Client: Which surface of the bacterial transcription elongation factor GreA does this nanobody cover?

Target: MENKKQILLTEEGYKKIENELEFLKTVRRKEVAERIKVAISFGDISENAEYDEAKNEQAQLEERIIKLENMLRNAVIIDESNIDASVVMIGSIVKVKDLDYDEELEYTMVGAAEADPYEFKISNESPVGKALLGRKAGDIVEVQVPDGIAKFEILDIRRQSGGTK

Starting nanobody: QVQLVESGGGLVQPGGSLRLSCVDSRSTFKRSDKNWYRQAPGKERELVAALIIRMPPEYADSVKGRFTISRDNAKNTVYLQMRDLKPEDTAVYYCNLRSRSTYTGDPWGQGTQVTVSS

Predicted structure:
């Protein structure tokens, strides 16, 4: 897969990625390096479970760092002054009714890098996110999701500026 | 009383496979997020896999490609299929469900032990 696509981020999302990257490079790297150093000090690397775990952690850390660096390199920050509150776009907070479960939910539309379903931050690349993009309040959308076909009614759309409250 | 019953753990050689099960007889099973966590000795409990309602499954980077979370709504059961097991996967595995509309989780059960050693 070519990695030349732009990554759309809000100003808040870009800053969170910058902060995480700095923390990984300045704190976590040192912690893992020290963990490896301590494991080596016990001598026998070939049967050293702590060394193996530390090396695995190092590999995961470096992979995460590369991923975040690529996100920042390809990032395009959304001009929030142009967000039309009448249409769902990245940066929108969308109140929906899940018609199958008769539940009201609020999703924040974000790019894939900021997605966090537990915080109701859904990616514009996810099935639900794609289905909501470009829609207006009052629209009913039907989307194939992993647990079947879901129906949502869009109740309200507002901008992310000013926080979630 | 909420009681989630994990099962399917055991001793397995590196490279082996296990399928964990978690049964929850509550009527809210279908609309709850399903999670698998694990806790190795001396370490903090960590999220391994999540099946969040309406969303694609999510996995910890350390298990991505090897573990698969799934569910059977007729049996009120969530599964964790583990393949290509490694010694670092050794832990007590817990399932946990949480309400989609609030960030709350169930109390922890006893879990099921997975041990990967030659």
């Amino acid at each position: 897969m070519e990695n030349k696509k732009q990554i759309l981020l809000t100003e808040e999302g870009y800053k969170k990625i910058e902060n995480e990257l700095e923390f990984l490079k300045t704190v976590r790297r040192k912690e893992v390096a020290e963990r490896i150093k301590v494991a080596i000090s016990f001598g026998d690397i070939s049967e050293n479970a702590e060394y193996d775990e530390a090396k695995n952690e190092q590999a995961q850390l470096e992979e995460r760092i590369i991923k975040l660096e690529n996100m920042l390199r390809n990032a395009v920050i959304i001009d929030e002054s142009n967000i039309d509150a009448s249409v769902v776009m990245i940066g929108s907070i969308v109140k929906v009714k899940d018609l199958d479960y008769d539940e009201e939910l609020e999703y924040t539309m974000v790019g894939a890098a900021e997605a966090d379903p537990y915080e109701f931050k859904i990616s514009n690349e996810s099935p639900v996110g794609k289905a909501l993009l470009g829609r207006k309040a009052g629209d009913i959308v039907e989307v194939q999701v992993p647990d079947g076909i879901a129906k949502f009614e869009i109740l309200d759309i507002r901008r992310q500026s000013g926080g979630t409250k | 009383q909420v009681q989630l019953v994990e099962s399917g753990g055991g001793l397995v050689q590196p490279g082996g496979s296990l399928r964990l099960s978690c049964v929850d007889s509550r009527s809210t099973f279908k609309r709850s997020d399903k999670n698998w966590y694990r806790q190795a000795p001396g370490k903090e409990r960590e999220l391994v896999a999540a099946l969040i309602i309406r969303m694609p499954p999510e996995y910890a980077d350390s298990v991505k490609g090897r573990f698969t979370i799934s569910r059977d709504n007729a049996k009120n059961t969530v599964y964790l299929q583990m393949r290509d097991l490694k010694p670092e996967d050794t832990a007590v595995y817990y399932c946990n469900l949480r309400s989609r509309s609030t960030y709350t989780g169930d109390p922890w059960g006893q879990g099921t032990q997975v041990t990967v050693s030659s």

Consultant: It covers a face of strands and loops, with exposed Pro117 and Tyr118, nonpolar residues such as Val128 and Phe152, and acidic ones such as Asp98 and Glu103. Numbering is sequential along each chain, not an antibody scheme. All structures and effects on binding here are computed predictions, not measurements. Each trial is compared with the parent, the best design up to that point.

Client: What does R31W/R100V/S101N/Y103W, in CDR1 and CDR3, do?

Consultant: It ranks far worse, and no reliable pose emerges. In the parent, binder Arg31 rests on target Tyr101, and binder Arg100 forms salt bridges with target Asp98 and Glu103. Losing that charge pairing may matter, but the substitutions cannot be separated.

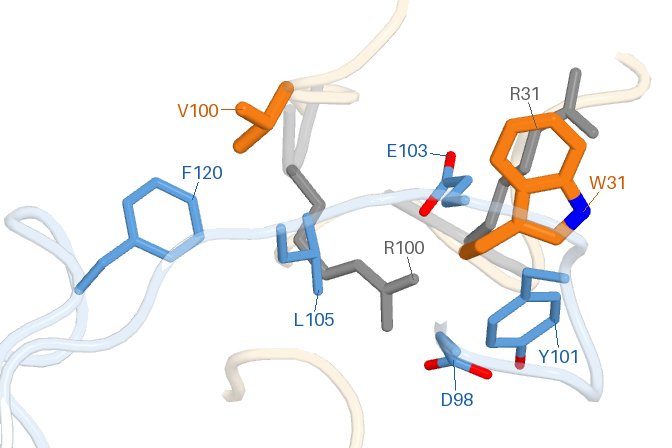
R100V and R31W laid onto the parent's pose near target Asp98, Tyr101 and Glu103, with old side chains gray, new ones orange and target residues blue. In every panel, a dashed line is a polar contact in that particular model; some don't hold up in repeat predictions, and the text doesn't count them.

Client: And S99R, in CDR3?

Consultant: It ranks better and becomes the parent. Neither side chain holds a steady target contact, so the gain has no direct explanation, though positive charge may suit this acidic surface. Elsewhere, framework Tyr37 replaces binder Asn35 as hydrogen-bond partner to target Tyr118, and framework Leu47 settles against that ring.

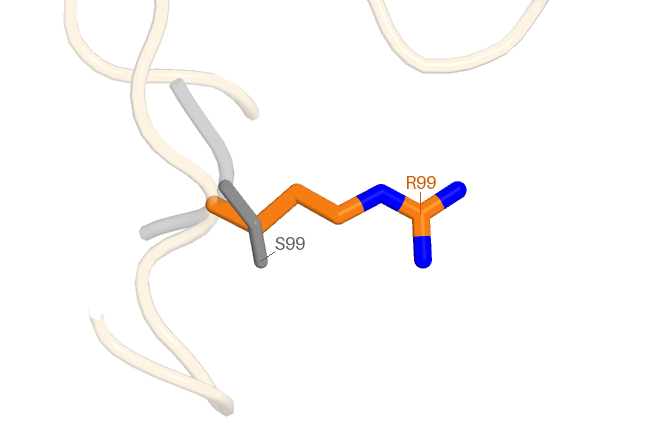
S99R, with no target residue close enough to draw.

Client: What about Y103R, further along that loop?

Consultant: The modelled interaction gets stronger, and Arg103 is carried forward. The tyrosine has no steady contact, whereas the arginine hydrogen-bonds to the backbone of target Glu106 and lies against target Phe120. Its long, flat-tipped side chain plausibly serves both partners at once.

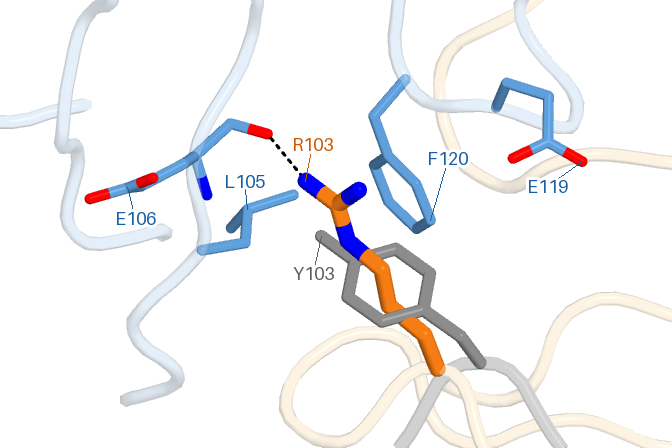
Y103R with target Leu105, Glu106, Glu119 and Phe120.

Client: How does R98Y, also in CDR3, fare?

Consultant: It is far inferior by the score. Binder Arg98 hydrogen-bonds to the backbone of target Tyr118 and lies against Tyr118 and Phe120, while the tyrosine only grazes Phe120. Binder Tyr37 also loses its hydrogen bond. A rigid ring apparently cannot reproduce arginine's reach to that backbone.

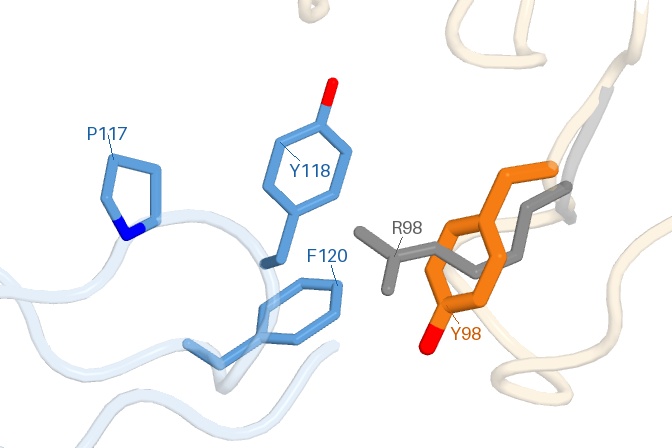
R98Y with target Pro117, Tyr118 and Phe120.

Client: Then D33H, in CDR1?

Consultant: That ranks worse. The aspartate only brushes target Phe120. Histidine reaches target Tyr118, but binder Leu47 and Ile52 lose contact with that ring, and its hydrogen bond passes from binder Tyr37 back to Asn35. The new contact seems to cost better ones.

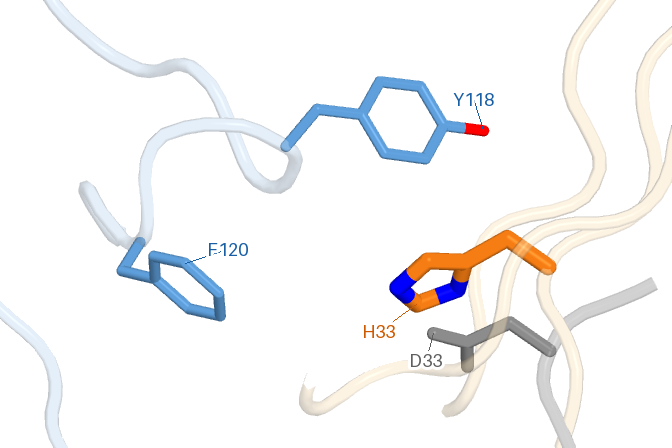
D33H with target Tyr118 and Phe120.

Client: What happens with S101K, in CDR3?

Consultant: The modelled interaction weakens. Like serine, lysine touches target Glu103, but it forms no salt bridge. Meanwhile binder Tyr37 loses its bond to target Tyr118, and binder Arg98 leaves target Phe120. The longer side chain may shift the pose without gaining anything from its charge.

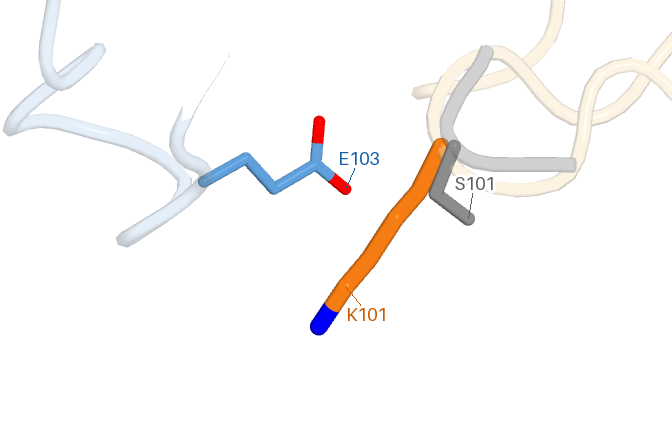
S101K beside target Glu103, with the old binder laid onto the new pose.

Client: And R31P, in CDR1?

Consultant: It ranks far worse, with no dependable pose. The arginine's contact with target Tyr101 may be missed, or proline, which restricts the backbone and lacks an amide hydrogen, may distort the loop.

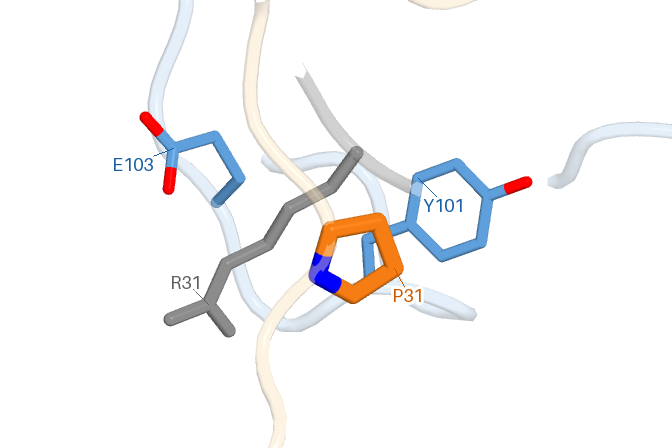
R31P with target Tyr101 and Glu103.

Client: How about R31W/I53V/R100H/R103N, across all the CDRs?

Consultant: The combination is inferior by the score. Binder Trp31 keeps the contact with target Tyr101, and position 53 stays peripheral. Binder His100 still lies on target Leu105 and Phe120 but lacks the salt bridges to Asp98 and Glu103. Binder Asn103 loses the bond to target Glu106's backbone. The missing arginines are likely causes, though neither is isolated.

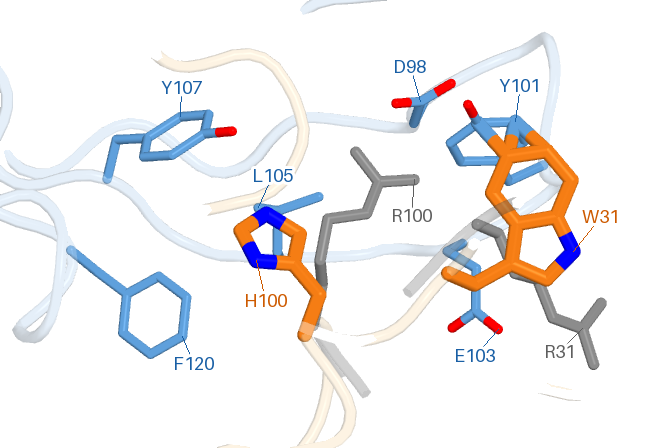
R100H and R31W with target Asp98, Tyr101, Glu103, Leu105 and Phe120.

Client: What does A50L/R54L/R98H/R100E give, in CDR2 and CDR3?

Consultant: It ranks far worse, and the complex cannot be placed with confidence. In the parent, binder Arg54 pairs with target Asp98, Asp100 and Asp147. Removing it along with binder Arg98 and Arg100, while adding a glutamate, probably suits this acidic face poorly. The leucine at 50 cannot be judged separately.

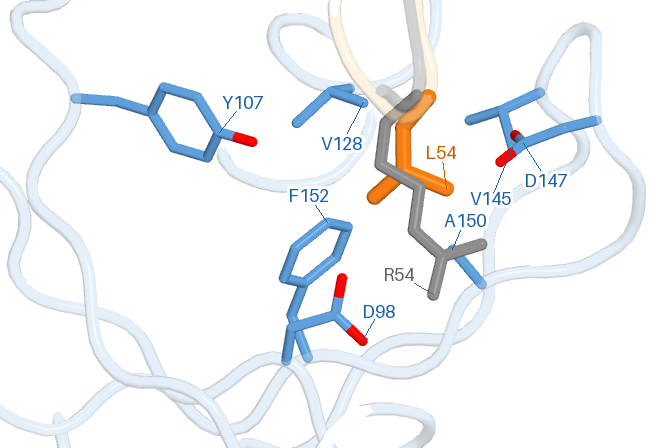
R54L laid onto the parent's pose near target Asp98, Val145, Asp147 and Phe152.

Client: And R31H/R98N?

Consultant: The modelled interaction gets much weaker. Binder His31 still meets target Tyr101, but binder Asn98 hardly reaches target Tyr118 and loses the backbone bond. Binder Arg103 also lets go of target Glu106. Together with R98Y, this points toward position 98, though His31 may contribute.

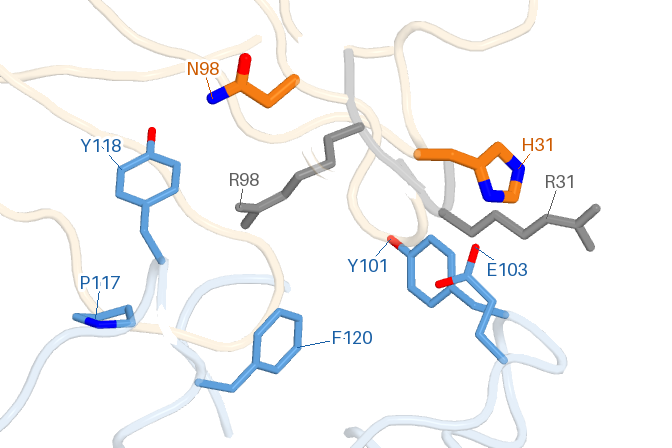
R31H and R98N with target Tyr101, Tyr118 and Phe120.

Client: What about F29I/S32N/R54H/M55L, in CDR1 and CDR2?

Consultant: It ranks about the same, so the parent stays. Binder positions 29 and 32 have no steady contacts before or after. His54 trades salt bridges for hydrogen bonds to target Asp98 and Asp147, still lying on Val145, Ala150 and Phe152. Binder Leu55 keeps methionine's target partners, Tyr107, Pro117, Ile122 and Val128. Those similar contacts fit the unchanged rank.

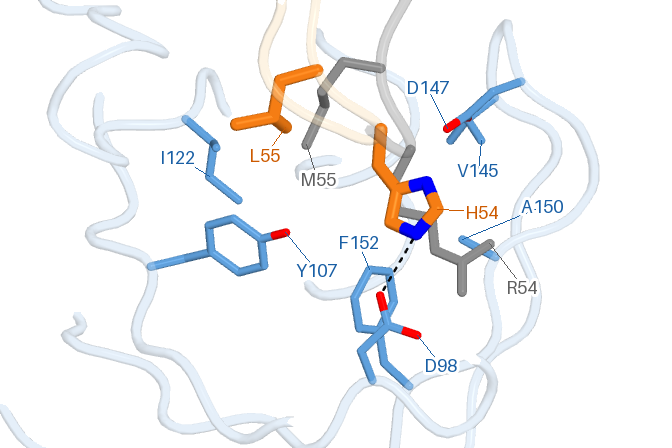
R54H and M55L with target Asp98, Tyr107, Ile122, Asp147 and Phe152.

Client: How does S101H do?

Consultant: It is far inferior by the score. Histidine touches target Leu105 as well as Glu103, but binder Tyr37, Leu47 and Arg98 all lose interactions with target Tyr118. As with lysine, extra bulk here seems to disturb the fit further away.

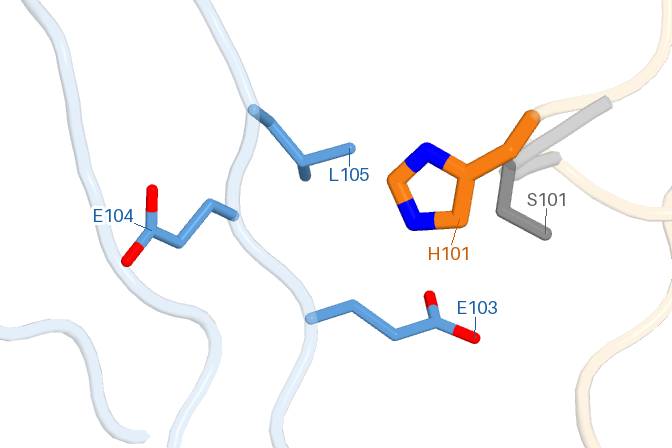
S101H with target Glu103, Glu104 and Leu105, the old binder laid onto the new pose.

Client: And R54Y?

Consultant: The variant ranks worse. Tyrosine hydrogen-bonds to target Asp98 and adds contact with Val128, but arginine's salt bridges go. Neighbouring binder Met55 also loses target Tyr107 and Pro117. Since the histidine variant holds its rank without those salt bridges, the larger ring's fit may be the problem.

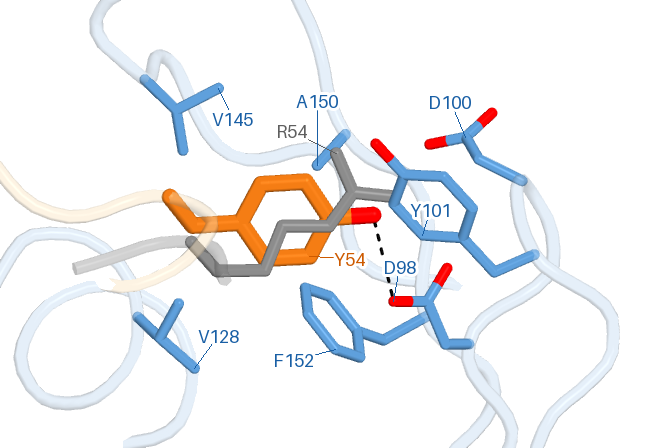
R54Y with target Asp98, Tyr101, Val128, Val145 and Phe152.

Client: What comes of S101R/R103K?

Consultant: A weaker modelled interaction. Binder Arg101 bonds to target Glu104's backbone, and binder Lys103 pairs with target Glu119 in place of arginine's contacts with Glu106 and Phe120. Binder Tyr37 and Leu47 again lose their hold on target Tyr118. Either substitution could be responsible.

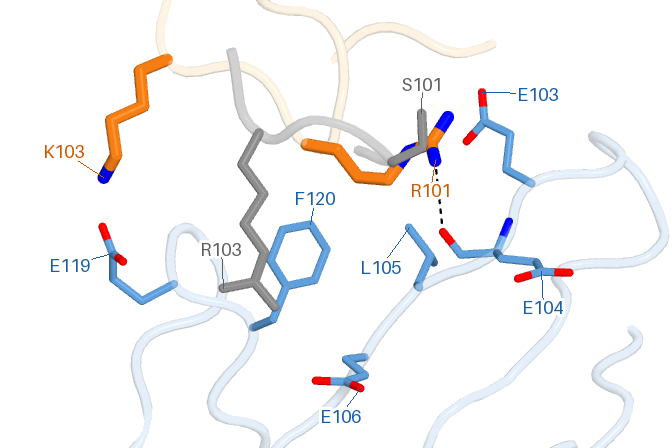
S101R and R103K with target Glu104, Leu105, Glu106, Glu119 and Phe120.

Client: What about R54H/M55F?

Consultant: This pair is superior by the score and becomes the parent. Binder His54 hydrogen-bonds to target Asp98 and Asp147 in place of the salt bridges. Binder Phe55 keeps methionine's partners and adds target Ser126, while binder Ser101 gains a hydrogen bond to target Glu103. The broad ring may fill the nonpolar patch better, though the pair shares the credit.

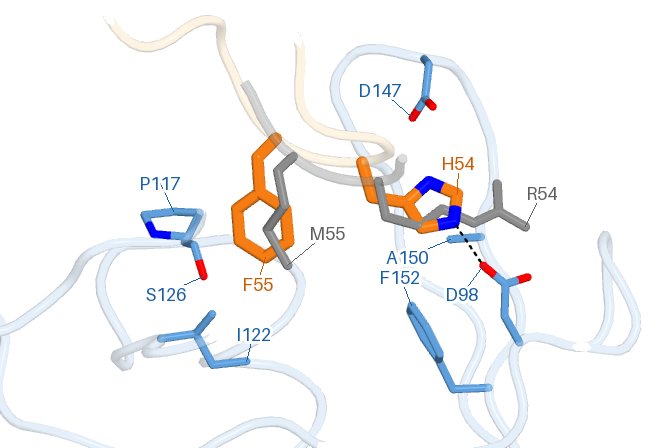
R54H and M55F with target Asp98, Pro117, Ile122, Ser126 and Asp147.

Client: And H54N/R100E on that parent?

Consultant: It ranks far worse. Binder Asn54 retains only target Val145, losing histidine's hydrogen bonds. Binder Glu100 touches target Phe120 but cannot pair with Asp98 and Glu103, which probably repel it. New salt bridges from binder Arg31 and Arg71 evidently do not compensate, and the substitutions' shares are unknown.

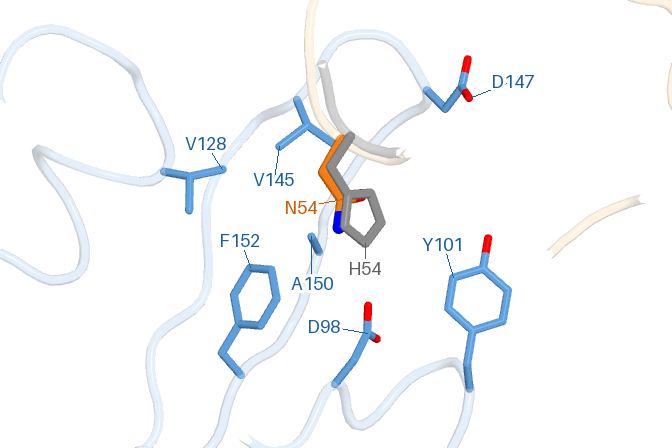
H54N with target Asp98, Val145, Asp147, Ala150 and Phe152.

Client: How does F55L fare?

Consultant: The modelled interaction becomes far weaker. Leucine keeps target Pro117 but loses Tyr107, Ile122, Ser126 and Val128, and binder Tyr37 loses its bond to target Tyr118. This isolates phenylalanine's advantage over leucine beside His54. Leucine does cover the patch in F29I/S32N/R54H/M55L, so size alone is an incomplete explanation.

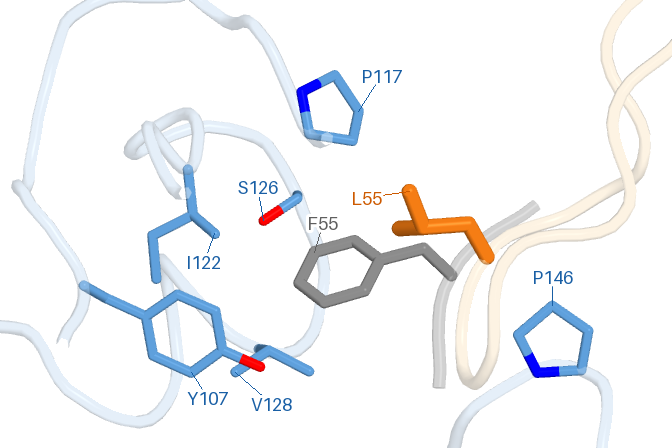
F55L with target Tyr107, Pro117, Ile122, Ser126 and Val128.

Client: And D33I/I52L/E58T/D106G, across the CDRs?

Consultant: It ranks better and is carried forward. Binder Ile33 lies against target Tyr118 and Phe120, where aspartate scarcely reaches, and binder Leu52 keeps target Pro117 and Tyr118. Binder Thr58 gives up a bond to Tyr118's backbone but removes a negative charge near target Asp116. Binder position 106 has no steady contact either way. Added nonpolar contact and less repulsion are plausible reasons, with no substitution isolated.

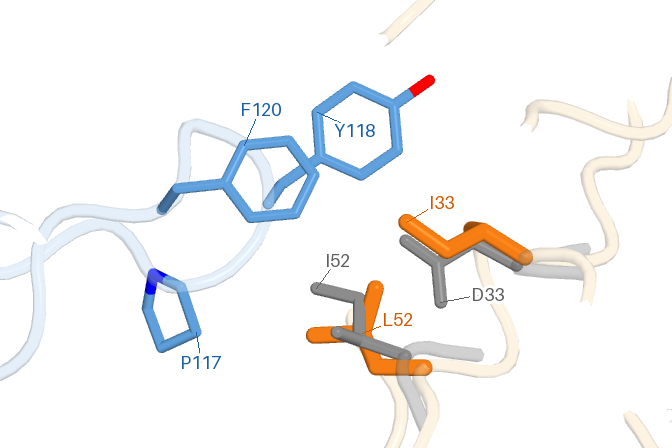
I52L and D33I with target Pro117, Tyr118 and Phe120.

Client: Which design is best overall?

Consultant: That one, carrying D33I/I52L/R54H/M55F/E58T/S99R/Y103R/D106G. It ranks far better than the start, and its predicted interface is confident. Here binder Arg99 also forms a salt bridge with target Glu103.

Final nanobody: QVQLVESGGGLVQPGGSLRLSCVDSRSTFKRSIKNWYRQAPGKERELVAALLIHFPPTYADSVKGRFTISRDNAKNTVYLQMRDLKPEDTAVYYCNLRRRSTRTGGPWGQGTQVTVSS

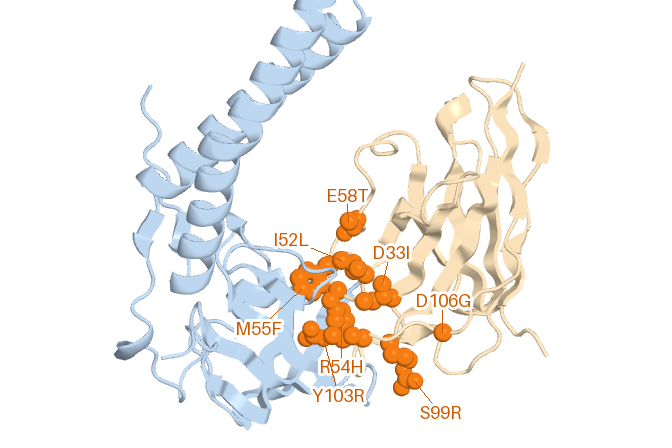
The whole final complex, target pale blue and binder pale orange, with side chains that differ from the start as orange spheres.

Client: So what does this target want from a binder?

Consultant: The predictions favor enclosing target Tyr118, with nonpolar binder residues at 33, 47, 50 and 52, hydrogen bonds from Asn35 and Tyr37, and Arg98 reaching its backbone. In CDR2 they favor Phe55 against target Tyr107, Pro117, Ile122 and Val128, and histidine or arginine at 54 to meet target Asp98 while lying on Val145, Ala150 and Phe152.

In CDR3 they favor arginines at 99, 100 and 103, facing the acidic strands and target Phe120, with a small serine at 101. They disfavor replacing binder Arg98, enlarging 101, proline at 31, histidine at 33, tyrosine at 54 and leucine in place of Phe55. Glutamate at 100 also looks unfavorable, though it appears only in combinations. Above all, they count against new contacts that loosen the hold on target Tyr118.